Designing a minibinder against the exodeoxyribonuclease 7 small subunit

The surface this binder covers is long and mostly helical, with hydrophobic side chains interspersed among charged ones, chiefly glutamates. It belongs to the small subunit of exodeoxyribonuclease 7 from Alphaproteobacteria, and the 78-residue binder lays two helices against it. All structures and binding outcomes described here are computed predictions, not laboratory measurements.

Target sequence: MTKPETSPLPENFEQAMGELETIVRQLESGQDSLENSISLYERGIQLKKYCENQLEDAQMKIEKLTFDALGAPAKSETLK

Starting binder: MKKKKLKKLQKKAIKLFKKIVSLIMEQNSFFKSAASGNGDIEEVNKEVDENNKELKKTEKEFKKSLKEFKKEVKKEKQ

Computed backbone of the complex, before any changes:
């Protein structure tokens, strides 16, 4: 008897977004059972959380780049 | 009669879930522009803040709607 586990997290943000879009289309089709619809929503919540974490990381990177561009010429040494 | 309530709850949950996905897609698009150096960073931050507010609001409504949907599904299983 195998224990039920949550599906594995996606490998990257693009994969997660693709899966979210697939879930939306499947739910919109109206062809899923009530139980399967619940499972799709639960997966969607997991994917949403993953995406939010990735976007928070991206926001931190952008704030760092903005600081570099405004405060120091960290990346302009090679461009002219 | 009970099926009518379930369909209404399902329709609401789908609508809210679609909105959440759309908001995440929009937010990713804003960050991609900023990361490429093509976007106005101040404008991107403003749009991100607005999206985060709407995302939190929509997520609250979605979780509530999904909880109600799950409850009604359980009643049908008896």
């Amino acid at each position: 008897m195998t224990k039920p586990e949550t599906s594995p997290l996606p490998e990257n943000f693009e994969q997660a977004m693709g899966e979210l879009e697939t879930i939306v289309r499947q739910l919109e089709s109206g062809q899923d059972s009530l139980e399967n619809s619940i499972s799709l929503y639960e997966r969607g919540i997991q994917l949403k959380k993953y995406c939010e974490n990735q976007l928070e990381d991206a926001q931190m990177k952008i704030e760092k780049l903005t600081f570099d561009a405004l405060g120091a010429p960290a990346k302009s040494e090679t461009l002219k | 009669m009970k099926k009518k309530k379930l369909k209404k709850l399902q329709k609401k949950a789908i609508k809210l879930f679609k909105k959440i996905v759309s908001l995440i897609m929009e937010q990713n698009s804003f960050f991609k522009s900023a990361a490429s150096g093509n976007g106005d960073i101040e404008e991107v931050n403003k749009e991100v803040d607005e999206n985060n507010k709407e995302l939190k609001k929509t997520e609250k409504e979605f979780k509530k709607s999904l909880k109600e949907f799950k409850k009604e599904v359980k009643k049908e299983k008896q």

Each step applies a few swaps to the best design so far. Swapped residues always belong to the binder.

Step 1. F31->T + E59->L. In helix 1, F31 rests on target L55, Q59 and I62. In helix 2, E59 forms a salt bridge with target K48 but lies near the like charge of target E52. The variant is predicted to bind far worse, so the starting design stays. T31 reaches target A58 and I62 but leaves L55 and Q59, while L59 touches target K48 without pairing with its charge. Lost hydrophobic cover and the lost salt bridge are both plausible causes, and this step cannot separate them.

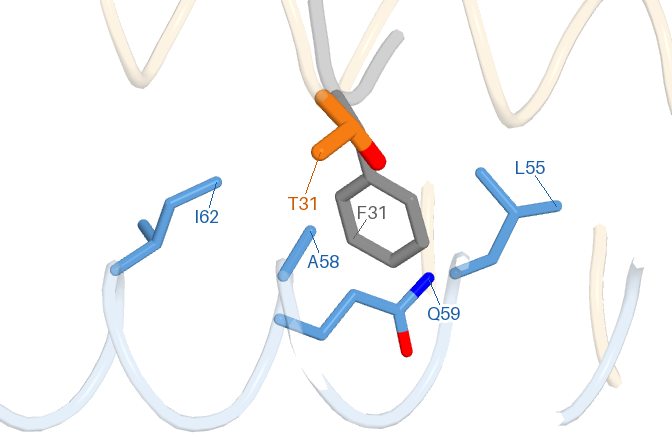
F31->T beside target L55, A58, Q59 and I62, with the old side chain gray, the new one orange and target residues blue. Here and below, any dashes link polar atoms that lie close in one sampled model; the discussion ignores those that don't recur across predictions.

Step 2. E59->N + L66->F. E59 pairs with target K48 next to target E52, and L66, further along helix 2, touches target Y41. This design ranks better, and both swaps are carried forward. N59 hydrogen-bonds to target K48 and E52, and F66 spreads across target I38, Y41, E42 and I45. The larger ring probably fills this mostly hydrophobic patch more fully, and a neutral amide may suit a spot between opposite charges.

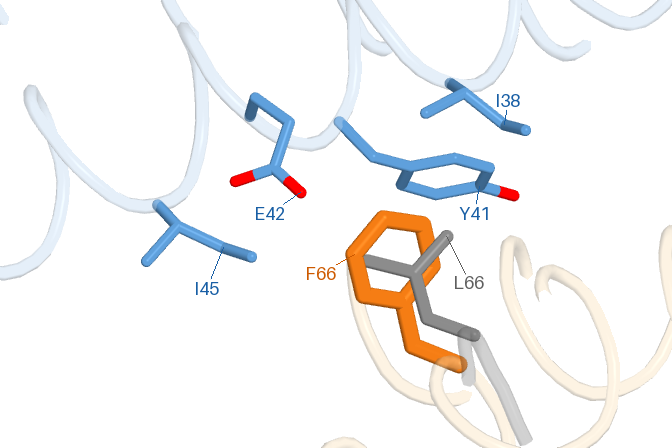
L66->F with target I38, Y41, E42 and I45.

Step 3. Q27->K + F31->L. Both helix 1 residues lean on target L55, and F31 also meets target A58, Q59 and I62. Predicted binding is stronger, making this the best design so far. K27 still touches target L55, L31 retains target L55, Q59 and I62, and binder N28 replaces binder I24 against that same L55. Leucine may fit more comfortably while staying hydrophobic, but such similar contacts do not clearly explain the gain.

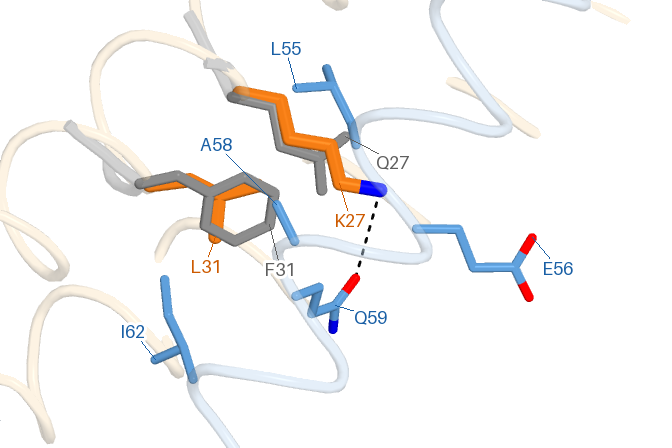
Q27->K + F31->L near target L55, A58, Q59 and I62.

Step 4. I41->W + N52->Q. In helix 2, I41 only grazes target I62 and T66, while N52 hydrogen-bonds to target Q59. The result ranks about the same and is not kept. W41 settles against target T66, and Q52 has no lasting contact. A gain may offset a loss, or neither contact may matter much.

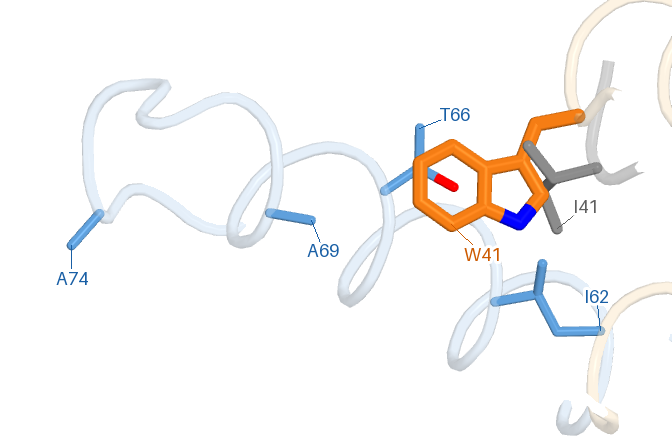
I41->W with nearby target residues, including I62 and T66.

Step 5. N45->L + N59->E. On helix 2, N45 brushes target I62 and T66, and N59 hydrogen-bonds to target K48 and E52. Predicted binding hardly changes, so neither swap is retained. L45 lies against target I62 and E63, while E59 recovers both its salt bridge and its like-charged neighbour. This hints that F66 mattered more than N59 in step 2, although L45 could be masking a cost.

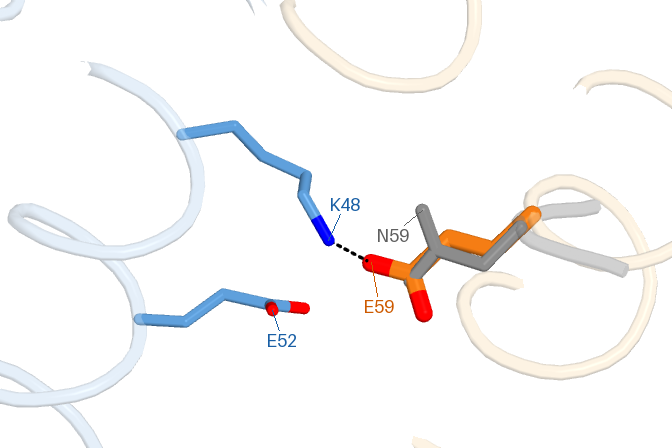
N59->E beside target K48 and E52.

Step 6. I14->V + I41->Y. I14, in helix 1, contacts target V24, L27 and E28 and has a backbone hydrogen bond to target Y41. I41 skims target I62 and T66. The variant scores about level with the best design so far, which stands. V14 gives up only target V24, and binder Y41 meets target T66. Position 14 seems to tolerate a smaller aliphatic side chain.

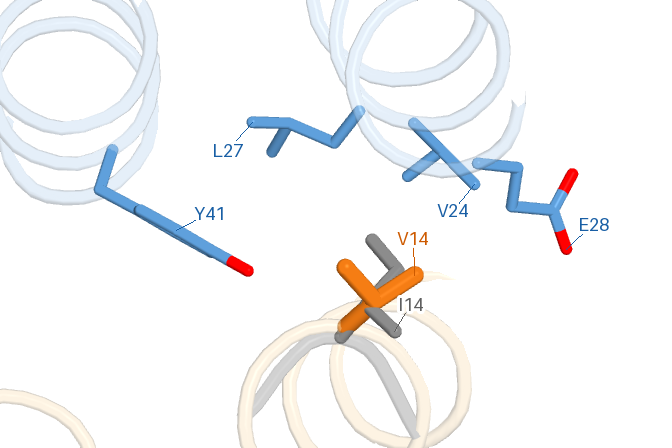
I14->V among target V24, L27, E28 and Y41.

Step 7. Q10->R + A34->L + F69->R. In helix 1, Q10 is in marginal contact with target L34 and Y41, and A34 touches target I62. In helix 2, F69 covers target L34 and I38. This is a poorer predicted binder, and it is dropped. R10 hydrogen-bonds to the backbone of target L27, binder L34 stays on target I62, and R69 trades the ring's contacts for a hydrogen bond to target S37. Putting a charge in place of that hydrophobic cover is a likely cause, though the other swaps may contribute.

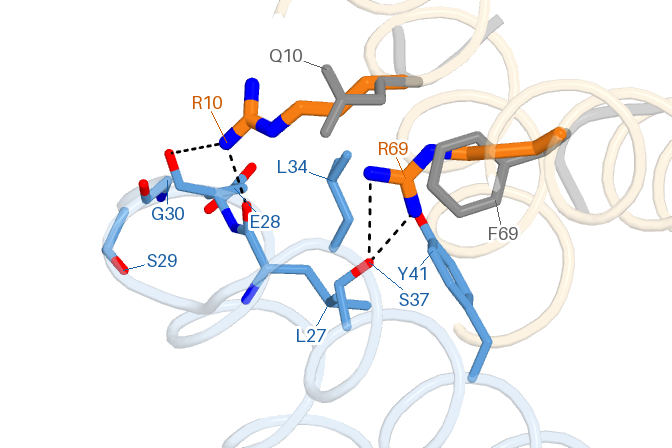
Q10->R + F69->R near target L27, L34, S37 and Y41.

Step 8. A13->I + V21->Y. Along helix 1, A13 touches target Y41, and V21 sits on target L20 and V24. The ranking barely moves, and the swaps are set aside. I13 keeps the same partner. Y21 shifts to target M17, L20 and E21, while binder M25 loses target E21. The added bulk apparently redistributes contact without improving the fit.

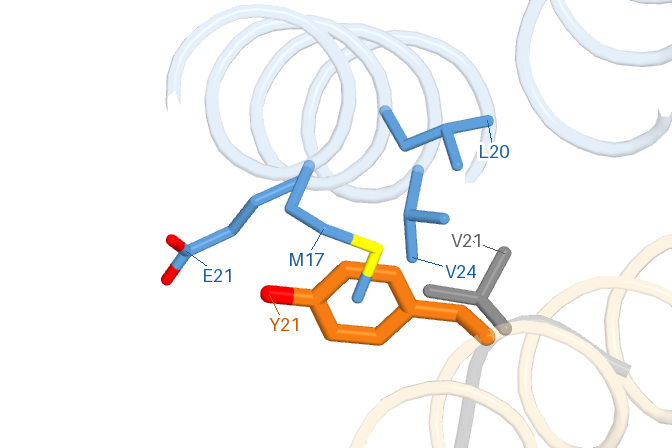
V21->Y with target M17, L20, E21 and V24.

Step 9. K32->H + N52->Y. K32, in helix 1, just reaches target E14, and N52 hydrogen-bonds to target Q59. The design is predicted to bind about as well and is not adopted. Neither new side chain holds a steady contact, and binder V48 slips off target Q59. As in step 4, the hydrogen bond from N52 looks dispensable.

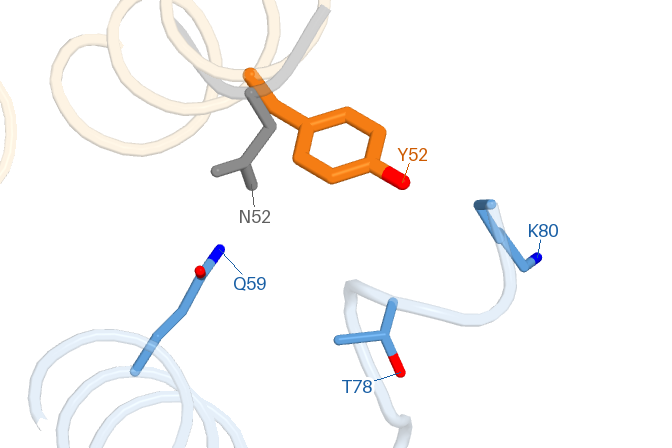
N52->Y with target Q59, T78 and K80.

Step 10. I24->L + M25->R + N45->L. In helix 1, I24 nestles among target F13, M17, K48, C51 and E52, and M25 lies on target M17 and E21. N45 lightly touches target I62 and T66. The variant scores above the best design so far and replaces it. L24 contacts target M17, K48, E52 and L55, and L45 meets target E63. R25 keeps target M17 and forms salt bridges with target E14 and E21. Elsewhere, binder N28 and K32 reach target L9, and binder D49 hydrogen-bonds to target Q59. Arginine plausibly suits this site, with its hydrocarbon stem on methionine and its charge between glutamates, but no swap is tested alone.

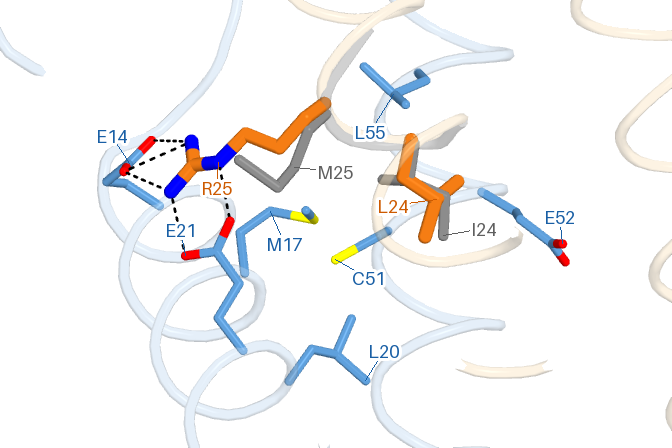
I24->L + M25->R facing target E14, M17, E21, C51, E52 and L55.

Step 11. E42->V + E72->Q. Neither of these helix 2 glutamates has a stable contact with the target. Predicted binding is essentially unchanged, and both glutamates stay. The replacements find no partner either, which probably explains the result. Binder D49 loses its hydrogen bond to target Q59 at no evident cost.

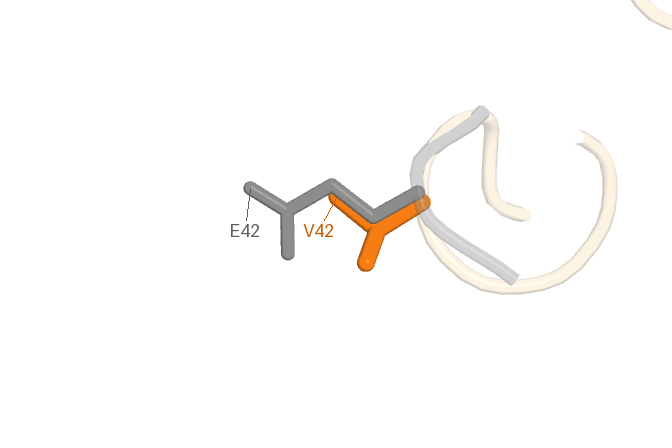
E42->V on the binder, with no target residue close enough to draw.

Step 12. N28->K + E42->V + E43->D. N28, in helix 1, sits against target L9, F13 and L55, while the two binder glutamates lie off the interface. The design ranks about even and is not carried forward. K28 keeps target F13 and L55, but both it and binder K32 lose target L9. V42 and D43 remain unengaged. Contact with that target loop seems to add little.

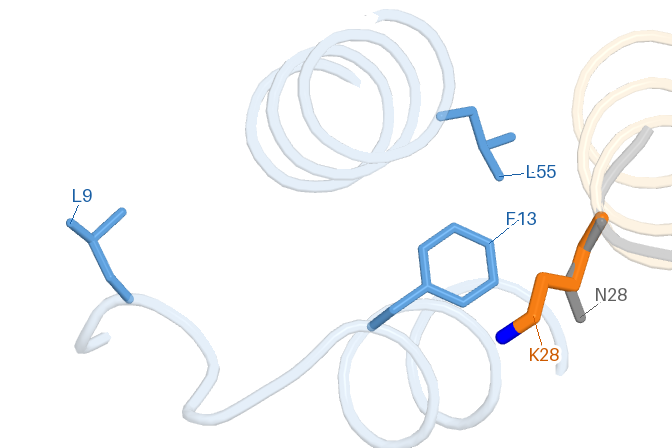
N28->K beside target L9, F13 and L55.

Step 13. K4->R + N28->K. K4, early in helix 1, has no regular target partner, and N28 touches target L9, F13 and L55. With no real change in predicted binding, the best design so far holds. R4 stays free, and K28 again retains target F13 and L55 without L9. Position 28 appears to accept lysine without profiting from its charge.

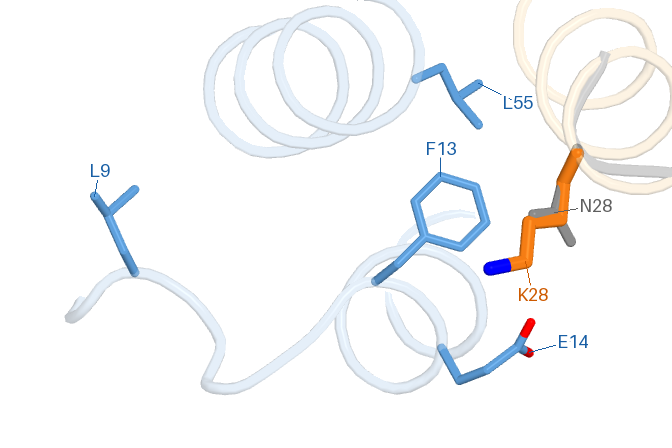
N28->K with target L9, F13, E14 and L55.

Step 14. I14->L + N28->K + K71->E. I14 lies on target V24, L27 and E28, N28 on target L9, F13 and L55, and K71 of helix 2 is off the interface. This is a comparable predicted binder, and it is not kept. L14 loses target V24 but preserves the backbone hydrogen bond to target Y41, as valine did. K28 behaves as before, and E71 finds no partner. The exact aliphatic shape at position 14 seems unimportant.

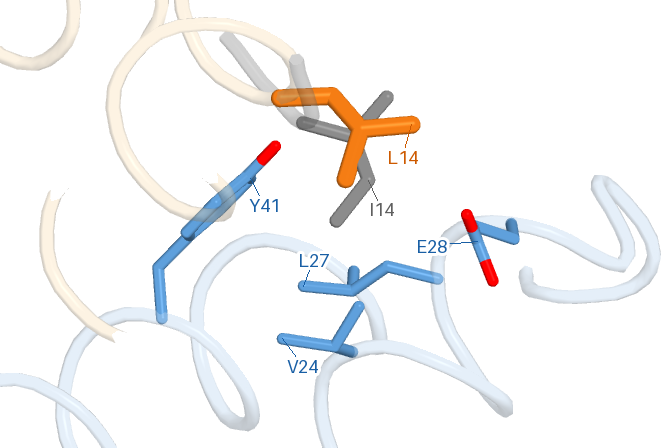
I14->L against target V24, L27, E28 and Y41.

Step 15. S22->A + G39->M + K74->A. These residues sit in helix 1, the connecting loop and helix 2, all without persistent target contact. The variant scores much the same and is left behind. None of the new side chains engages the target. The contacts that lapse elsewhere, including binder L6 on target L34, are probably peripheral.

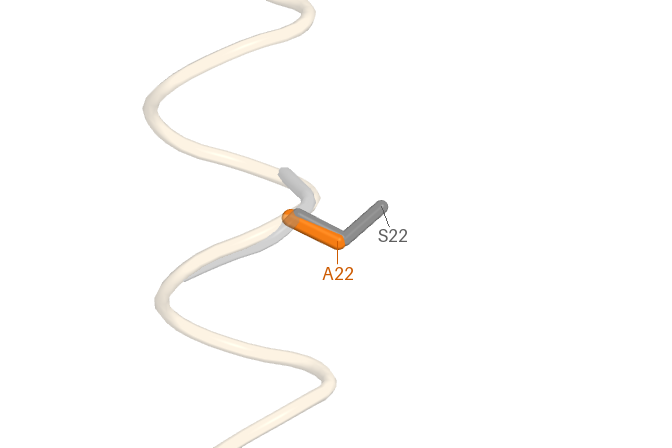
S22->A, with no target residue near enough to show.

Step 16. E42->V + E47->L. Both helix 2 glutamates lack a steady target partner. Predicted binding stays about where it was, and the swaps are not retained. V42 and L47 also make no lasting contact, so their hydrophobicity presumably has no target surface to act on.

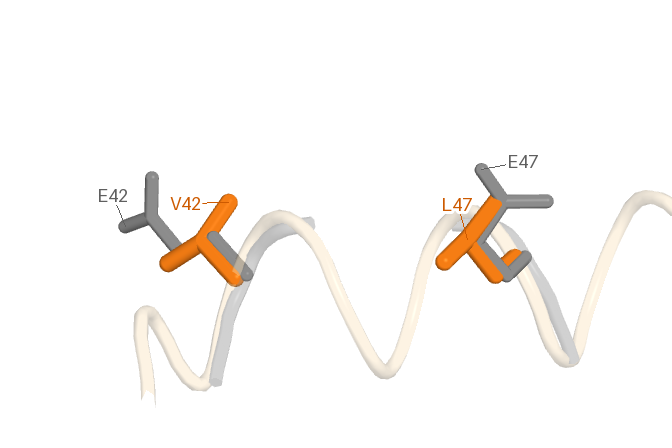
E42->V + E47->L, with no target residue within drawing range.

The overall best design comes from step 10. It carries I24->L + M25->R + Q27->K + F31->L + N45->L + E59->N + L66->F, ranks far better than the start, and has a confidently predicted interface.

Final binder: MKKKKLKKLQKKAIKLFKKIVSLLREKNSFLKSAASGNGDIEEVLKEVDENNKELKKTNKEFKKSFKEFKKEVKKEKQ

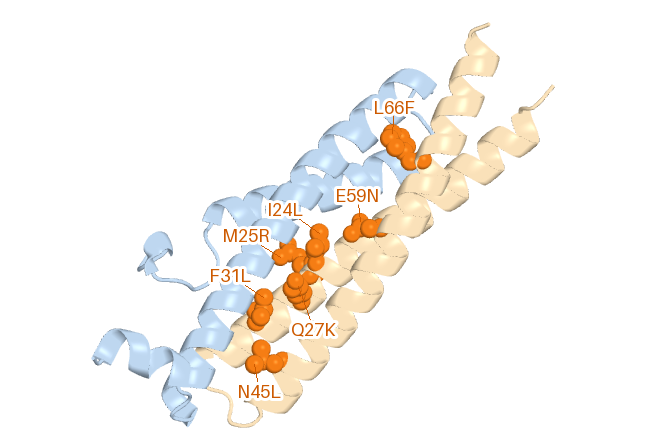
The whole final complex, with the target pale blue, the binder pale orange and side chains that differ from the start as orange spheres.

The predictions favor hydrophobic cover from both binder helices. On helix 2, that means aromatic rings at positions 66 and 69, which join binder F62 over target L34, I38, Y41 and I45. On helix 1, it means an aliphatic residue at 14 against target L27, and leucines at 24 and 31 spanning target M17, L55 and I62. Binder F17 also sits in this core, though it and F62 are never varied.

Around the core, the favored design answers the target's glutamates with positive charges: binder R25 pairs with target E14 and E21, and the untested binder K18, K70 and K77 pair with target E28, E42 and E35, respectively. Binder position 59 accepts asparagine or glutamate as a polar partner for target K48. The predictions caution against a small polar residue at binder position 31, leucine at 59 and arginine at 69, although each appears only alongside other swaps. They show no benefit from extra bulk at binder positions 13, 21 and 41, or from changing residues that do not reach the target.